The target is transcription elongation factor GreA from Candidatus Marinimicrobia.

Target sequence: MSEKYFFKQEEFDELMVELKNLKGPIKSGIQKDISTARDQGDLKENAEYHASRERLSLLMTKIQDFENKLANSEVYDPKDRPKGKVFVGSAIIIENLDSGVLLEGEVVSMPLFKDDVVEISTKSPVGKAILGKSQGDKVTVKSERGTAHWLIKKVD

Starting minibinder: MDIEKMTDDELVAEIFELVQEAGGSARQLRVFRLKGDTPEALYEELQVRISYFAPDDKERLVEKLEEIIEQQ

This is the structural model for those sequences.
Amino acid sequence: MSEKYFFKQEEFDELMVELKNLKGPIKSGIQKDISTARDQGDLKENAEYHASRERLSLLMTKIQDFENKLANSEVYDPKDRPKGKVFVGSAIIIENLDSGVLLEGEVVSMPLFKDDVVEISTKSPVGKAILGKSQGDKVTVKSERGTAHWLIKKVD
Amino acid sequence: MDIEKMTDDELVAEIFELVQEAGGSARQLRVFRLKGDTPEALYEELQVRISYFAPDDKERLVEKLEEIIEQQ
């Protein structure tokens, strides 16, 4: 089953703009590159043709991924989220008990890479473990890097 | 580059090179509020930071860094 995504209105709007850009100008540009390369008809142009076709294939996969995520998404107001437990939109501070490292960040369903805030994905090993937890809770996280123990120091 | 077949350590090494090439623009990204002053400190910081990403998000990060580099 597809996982559900949660976005603030601004985030959803940004994703919609990006999707429109991918489906319009970016796609059209690559289709033009393919047509130009095909019309030239030699070994050099064949390499350009194949590269442009690969770029189009990758773009169509990216578009489908965006469409699937948006179809399985819900817009939420961060002011309405439950406080005191880790949910999407929560500002948190967690401590790795094995290293003493503190991580201060915001829980998100998908990182957008545009803010000054560290994003912790609900679909990551750490994010899955802390979702629904409260201040003072300890979690054990298993990942490719091994097992880590985290303490939830603060949840807004 | 086939990110799906890379281990986390391989991804950290690749992302490290991209961050070094992208310069200050990459360090301003939300995910990279990077404070390491030496290559070694930066590399260690990246190891910690990308462990908080879902697999698909690691791929998106590489794409974003490549985009930043291309725009320079």
């Amino acid at each position: 089953m597809s996982e559900k995504y949660f976005f603030k209105q601004e985030e959803f709007d940004e994703l919609m703009v990006e999707l429109k850009n991918l489906k319009g100008p970016i796609k059209s540009g690559i289709q033009k590159d393919i047509s130009t390369a095909r019309d030239q008809g030699d070994l050099k142009e064949n390499a350009e043709y194949h590269a442009s076709r690969e770029r189009l294939s990758l773009l169509m996969t990216k578009i489908q991924d965006f469409e699937n995520k948006l179809a399985n998404s819900e817009v939420y107001d961060p002011k309405d989220r439950p406080k005191g437990k880790v949910f999407v939109g929560s500002a948190i501070i967690i401590e790795n008990l094995d290293s003493g490292v503190l991580l201060e960040g915001e829980v998100v369903s998908m990182p957008l890479f545009k803010d000054d805030v560290v994003e912790i994905s609900t679909k990551s090993p750490v994010g899955k473990a802390i979702l629904g937890k409260s201040q003072g809770d300890k979690v054990t996280v298993k990942s490719e890097r091994g097992t880590a123990h985290w303490l939830i120091k603060k949840v807004d | 580059m086939d990110i799906e077949k890379m281990t986390d350590d391989e991804l950290v090494a690749e992302i490290f090179e991209l961050v070094q090439e992208a310069g200050g623009s990459a360090r301003q990204l939300r995910v990279f509020r990077l404070k390491g002053d030496t290559p070694e400190a930066l590399y260690e910081e990246l190891q910690v930071r990308i462990s908080y990403f879902a697999p698909d998000d690691k791929e998106r990060l590489v794409e974003k860094l490549e985009e930043i580099i291309e725009q320079q």

All structures and outcomes here are computed predictions, with no binding measurements behind them.

## Mutant 1: R30Y, Y52I, D57V

These substitutions fall in a binder loop, helix 3 and helix 4, respectively. The starting design cannot be placed reliably on the target, so the old contacts are unknown. Predicted affinity decreases. The mutant's placement is also uncertain, leaving no contacts to explain why.

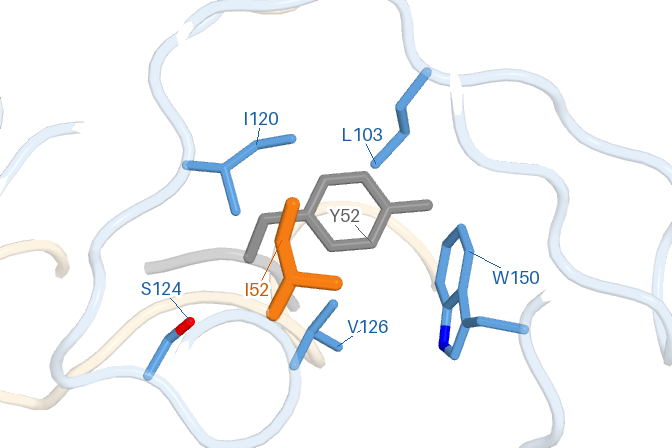
Y52I, with the old side chain gray, the new one orange, and target L103, I120, S124, V126 and W150 blue. In every panel, a dashed line is a polar contact in that particular model; a bond that most other predictions lack is treated as absent in the text.

## Mutant 2: R30Y, R33E, F53H

Three binder loop residues with no known partners change, removing two positive charges and adding a negative one. The combination is predicted to be harmful. With no dependable pose the cause is unclear, and the starting design remains the running best.

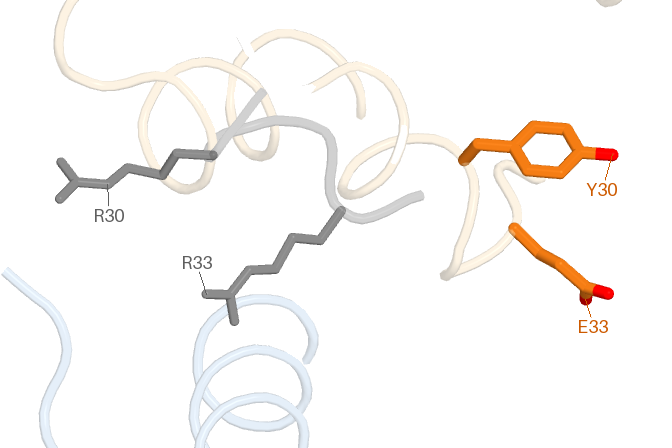
R30Y and R33E, with the old binder overlaid on the new pose and no target residue near enough to draw.

## Mutant 3: Y52I

Only the helix 3 tyrosine, whose contacts are unknown, is replaced. This mutant is predicted to bind more tightly and becomes the running best.

A clear pose emerges. I52 nestles against target L103, I120 and V126, while its backbone hydrogen-bonds to target S124 and the backbone of target S121. A compact, branched hydrocarbon probably fits this hydrophobic patch better than a long phenol, letting the main chains meet. In mutant 1, then, R30Y, D57V or both apparently cancel this benefit.

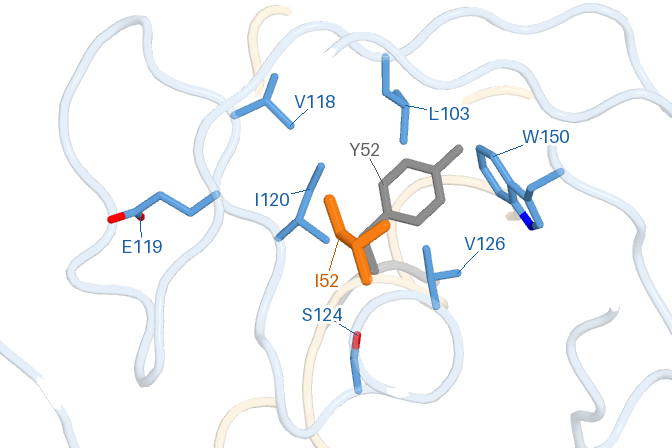
Y52I among target L103, I120, S124 and V126.

## Mutant 4: D8E

Binder D8 in helix 1 touches target E144 and makes a backbone hydrogen bond to it, despite their like charges. Lengthening it lowers predicted affinity. E8 keeps those interactions and reaches target R145, but binder D9 stops packing there, and binder R33 loses its salt bridge to target D116. These indirect losses may outweigh the gain.

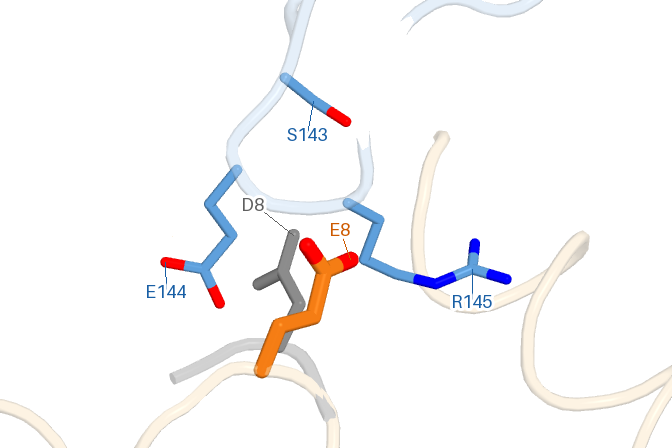
D8E beside target S143, E144 and R145.

## Mutant 5: R49I, I52S, D57Y

In helix 3, R49 leans on target L103 and I52 fills the hydrophobic patch; in helix 4, D57 touches target P111. By the model, the mutant is far less likely to bind, and its pose becomes uncertain. Small, polar serine probably leaves the patch uncovered, although the other substitutions may contribute.

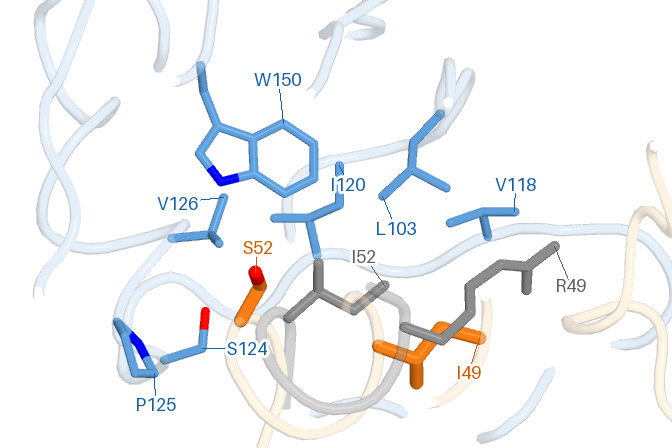
I52S and R49I overlaid on the earlier pose, near target L103, I120 and V126.

## Mutant 6: F53Y, D57N

Binder loop residue F53 lies against target P111 and F113, sharing the proline with binder D57. Predicted affinity drops sharply, and no reliable pose remains. Burying a hydroxyl or losing the aspartate's charge could be costly, but the two cannot be separated here.

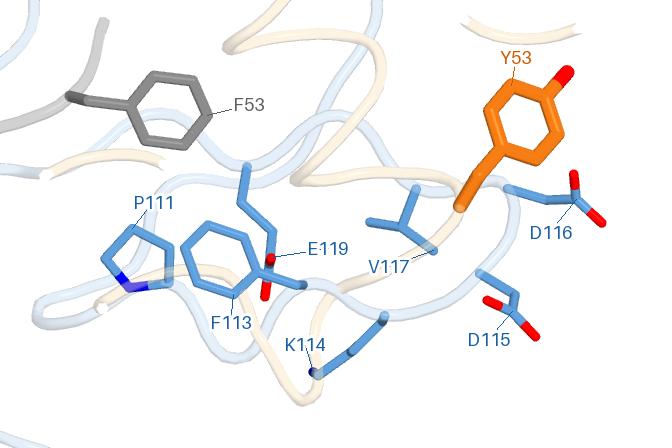
F53Y overlaid on the earlier pose, near target P111, F113 and V117.

## Mutant 7: E44A, A54E

E44 in helix 3 contacts target S99, and A54 in the following loop rests against target K123. The pair is predicted to bind more weakly, with no trustworthy placement. Glutamate near lysine looks attractive, but its bulk, or the loss of E44's contact, may matter more.

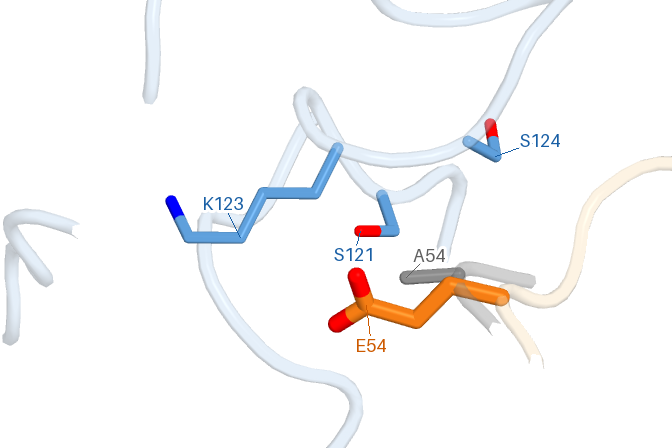
A54E near target S121, K123 and S124.

## Mutant 8: A54H

The same alanine beside target K123 now changes alone. Histidine is predicted to be very harmful, and the pose is no longer clear. The ring probably needs more room than this close approach allows.

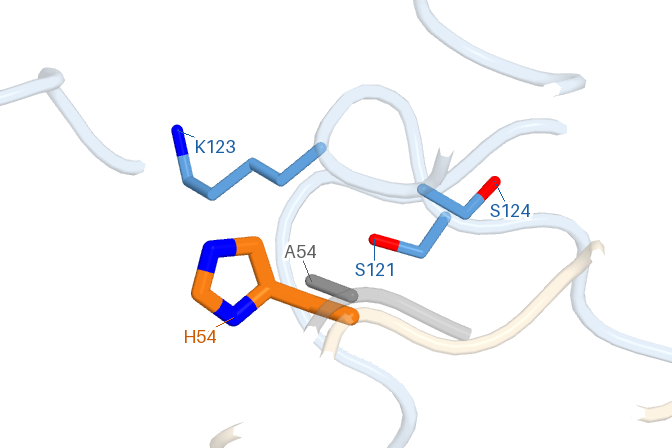
A54H beside target S121, K123 and S124.

## Mutant 9: Q47G, E63K

Q47 in helix 3 touches target R145, while E63 in helix 4 forms a salt bridge with target K62. Predicted affinity falls steeply, and the binder loses its defined position. Glycine may loosen the helix, and the charge reversal may turn attraction into repulsion.

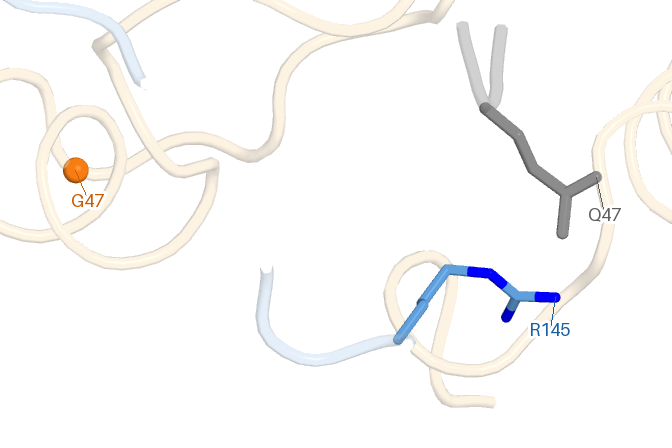
Q47G overlaid on the earlier pose, near target R145.

## Mutant 10: R60W

R60 in helix 4 lies along target M110 and F113 and hydrogen-bonds to the backbone of target P111. The model makes this mutant much less likely to bind and cannot place it reliably. A broad, rigid indole may not fit where a flexible side chain does.

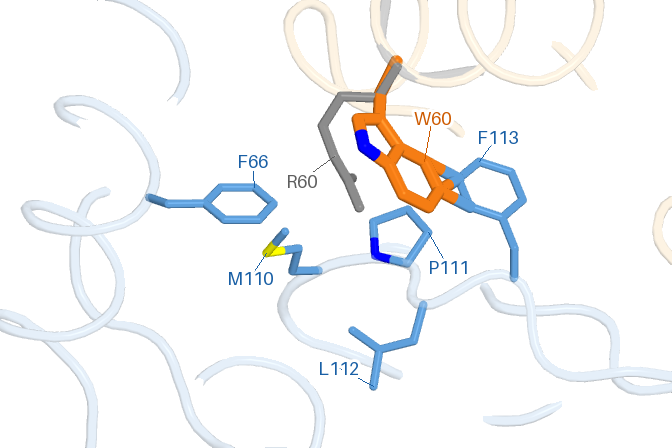
R60W near target M110, P111 and F113.

## Mutant 11: R30P, R60Q

Binder loop residue R30 forms a salt bridge with target D115, and R60 contacts target M110, P111 and F113. Predicted affinity increases greatly, and both substitutions enter the running best.

P30 lies against target D115, D116 and V117, while Q60 keeps only target F113. Binder L29 also reaches that ring, binder R33 trades its salt bridge with target D116 for a hydrogen bond to the target D115 backbone, and binder D9 stops packing against target R145. Proline may stiffen the loop in a complementary shape, but neither substitution is tested alone.

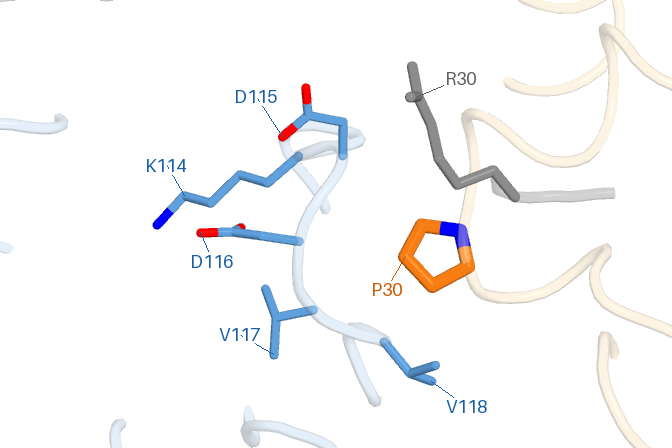
R30P near target D115, D116 and V117, with the old binder overlaid on the new pose.

## Mutant 12: S51R, A54L, E63A

S51 in helix 3 grazes target S124, P125, V126 and W150. A54 meets target K123, and E63 now only brushes target K62. The mutant is predicted to bind far more weakly and has no settled pose. Crowding from the larger residues at 51 and 54 is a plausible cause.

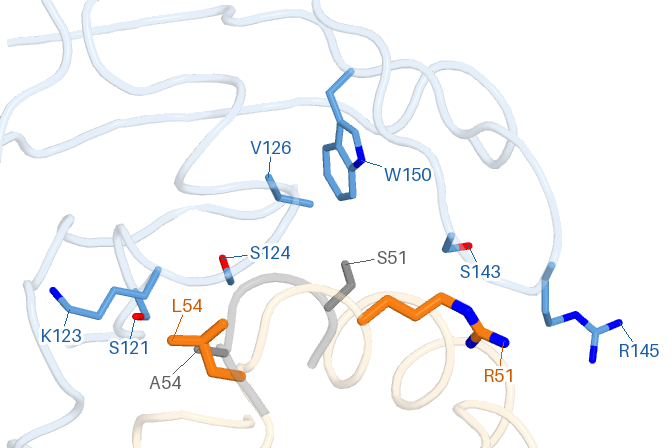
S51R and A54L near target K123, S124, V126 and W150.

## Mutant 13: Q47E, A54V, L61V

Q47 contacts target R145, A54 target K123, and helix 4 residue L61 target F113. Together the substitutions are predicted to be strongly harmful, leaving the placement uncertain. Valine could be too bulky at 54 or too short at 61, and the new charge at 47 may also matter.

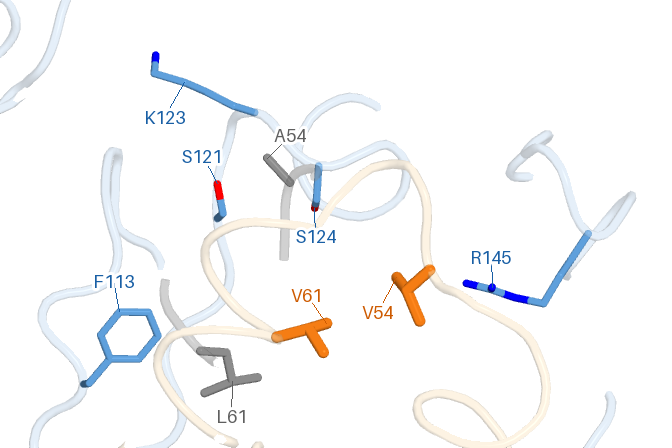
A54V and L61V overlaid on the earlier pose, near target F113, S121 and K123.

## Mutant 14: S51A, P55K, K64I

S51 skims target S124 through V126 and W150. In helix 4, P55 has no consistent partner and K64 touches target F113. The mutant is more likely to bind, by the model, and all three substitutions carry forward.

A51 keeps the light contacts except target W150, K55 finds no steady partner, and I64 stays on target F113. Binder I52 gains packing against target V126, though binder D9 approaches like-charged target E144 and binder R33 loses its hydrogen bond to target D115. Isoleucine may suit the aromatic ring better than lysine, and alanine favors helices, but the credit cannot be divided.

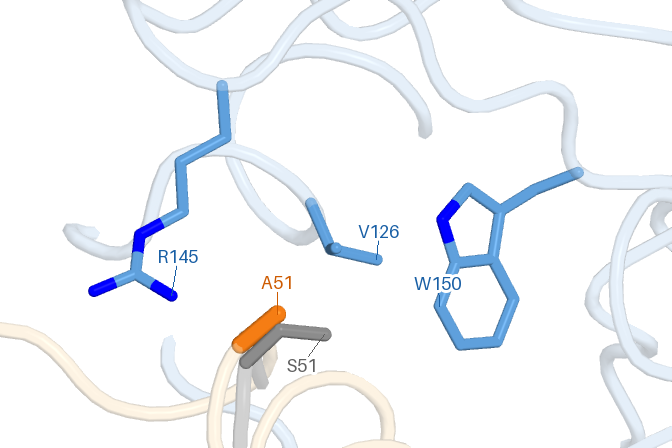
S51A near target V126, R145 and W150.

## Mutant 15: Y43F, E45Q

In helix 3, Y43 has no lasting target contact and E45 just reaches target V101. The pair is predicted to be harmless but offers no gain, so the running best stands. F43 and Q45 remain equally peripheral, which probably explains the tolerance.

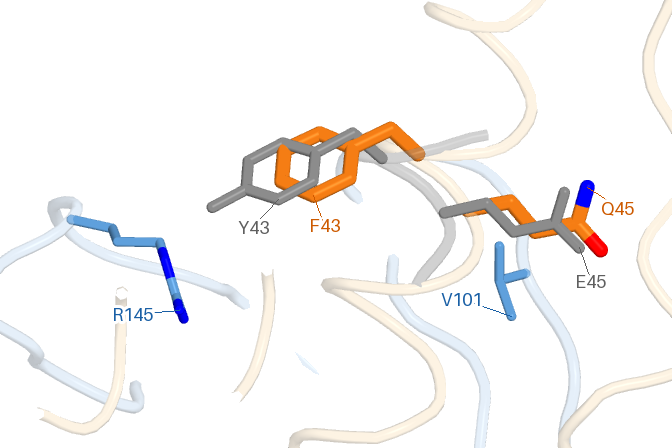
E45Q and Y43F with target V101 and R145.

## Mutant 16: E4Q, E45W

Binder loop residue E4 sits near like-charged target D65, and E45 lightly contacts target V101. Predicted binding is much weaker, with no clear pose. Relieving repulsion seems benign, so tryptophan's bulk is the likelier cause, though it is not isolated.

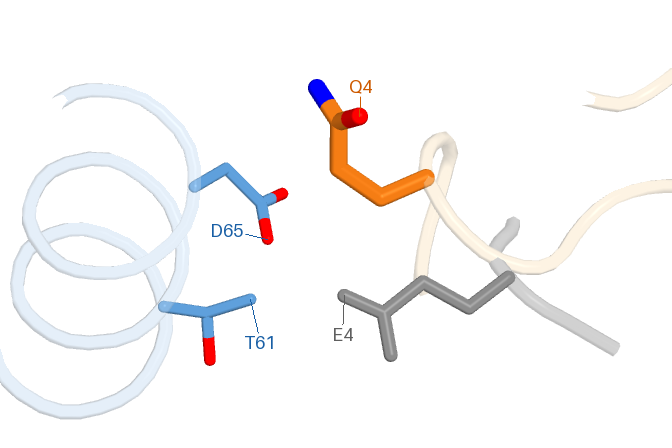
E4Q overlaid on the earlier pose, near target T61 and D65.

## Mutant 17: A54R

Arginine replaces the loop alanine that touches target K123. Predicted affinity decreases sharply, and the pose becomes unreliable. Charge repulsion may contribute, but limited space better fits the losses seen with every larger residue tried here.

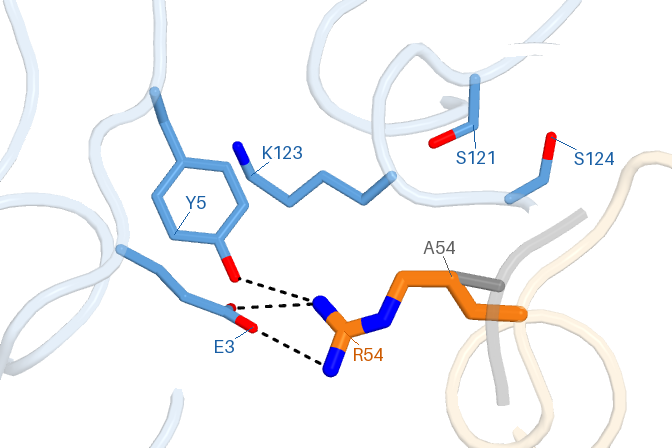
A54R near target S121, K123 and S124.

## What the predictions favor

The best design overall is mutant 14, carrying R30P, S51A, Y52I, P55K, R60Q and K64I. It is predicted to bind far more tightly than the start.

Final sequence: MDIEKMTDDELVAEIFELVQEAGGSARQLPVFRLKGDTPEALYEELQVRIAIFAKDDKEQLVEILEEIIEQQ

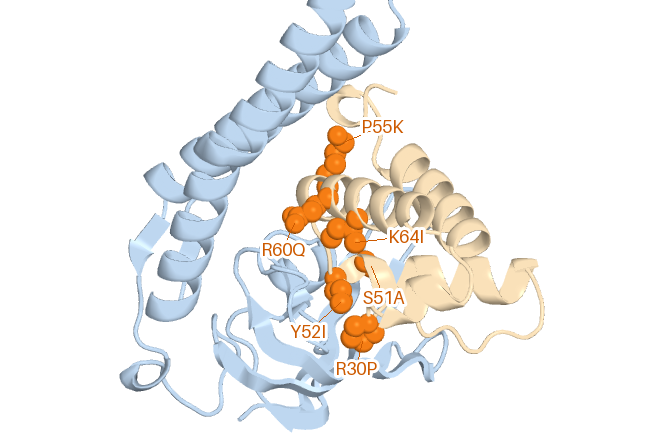
The final complex, with the target pale blue, the binder pale orange and substituted side chains as orange spheres.

The predictions favor a branched hydrophobic residue at binder position 52, against target L103, I120 and V126, with its backbone bonded to target S121 and S124. Binder V48 and R49 extend this surface over target N96, V101, L103 and W150. Target F113 anchors a second, largely nonpolar cluster with binder F53, Q60, L61 and I64.

Around these patches, the favored binder has proline at 30 against target D116 and V117, and a small alanine at 54 against target K123. In the final model, binder D57 hydrogen-bonds to target S121, while binder D9 and R33 form salt bridges with target R145 and D116, respectively.

The clearest things to avoid are larger residues at binder position 54, tyrosine at 52, tryptophan at 60 and glutamate at 8. Replacing binder F53 or D57, or putting tryptophan at 45, also looks unfavorable, though that evidence comes only from combined substitutions.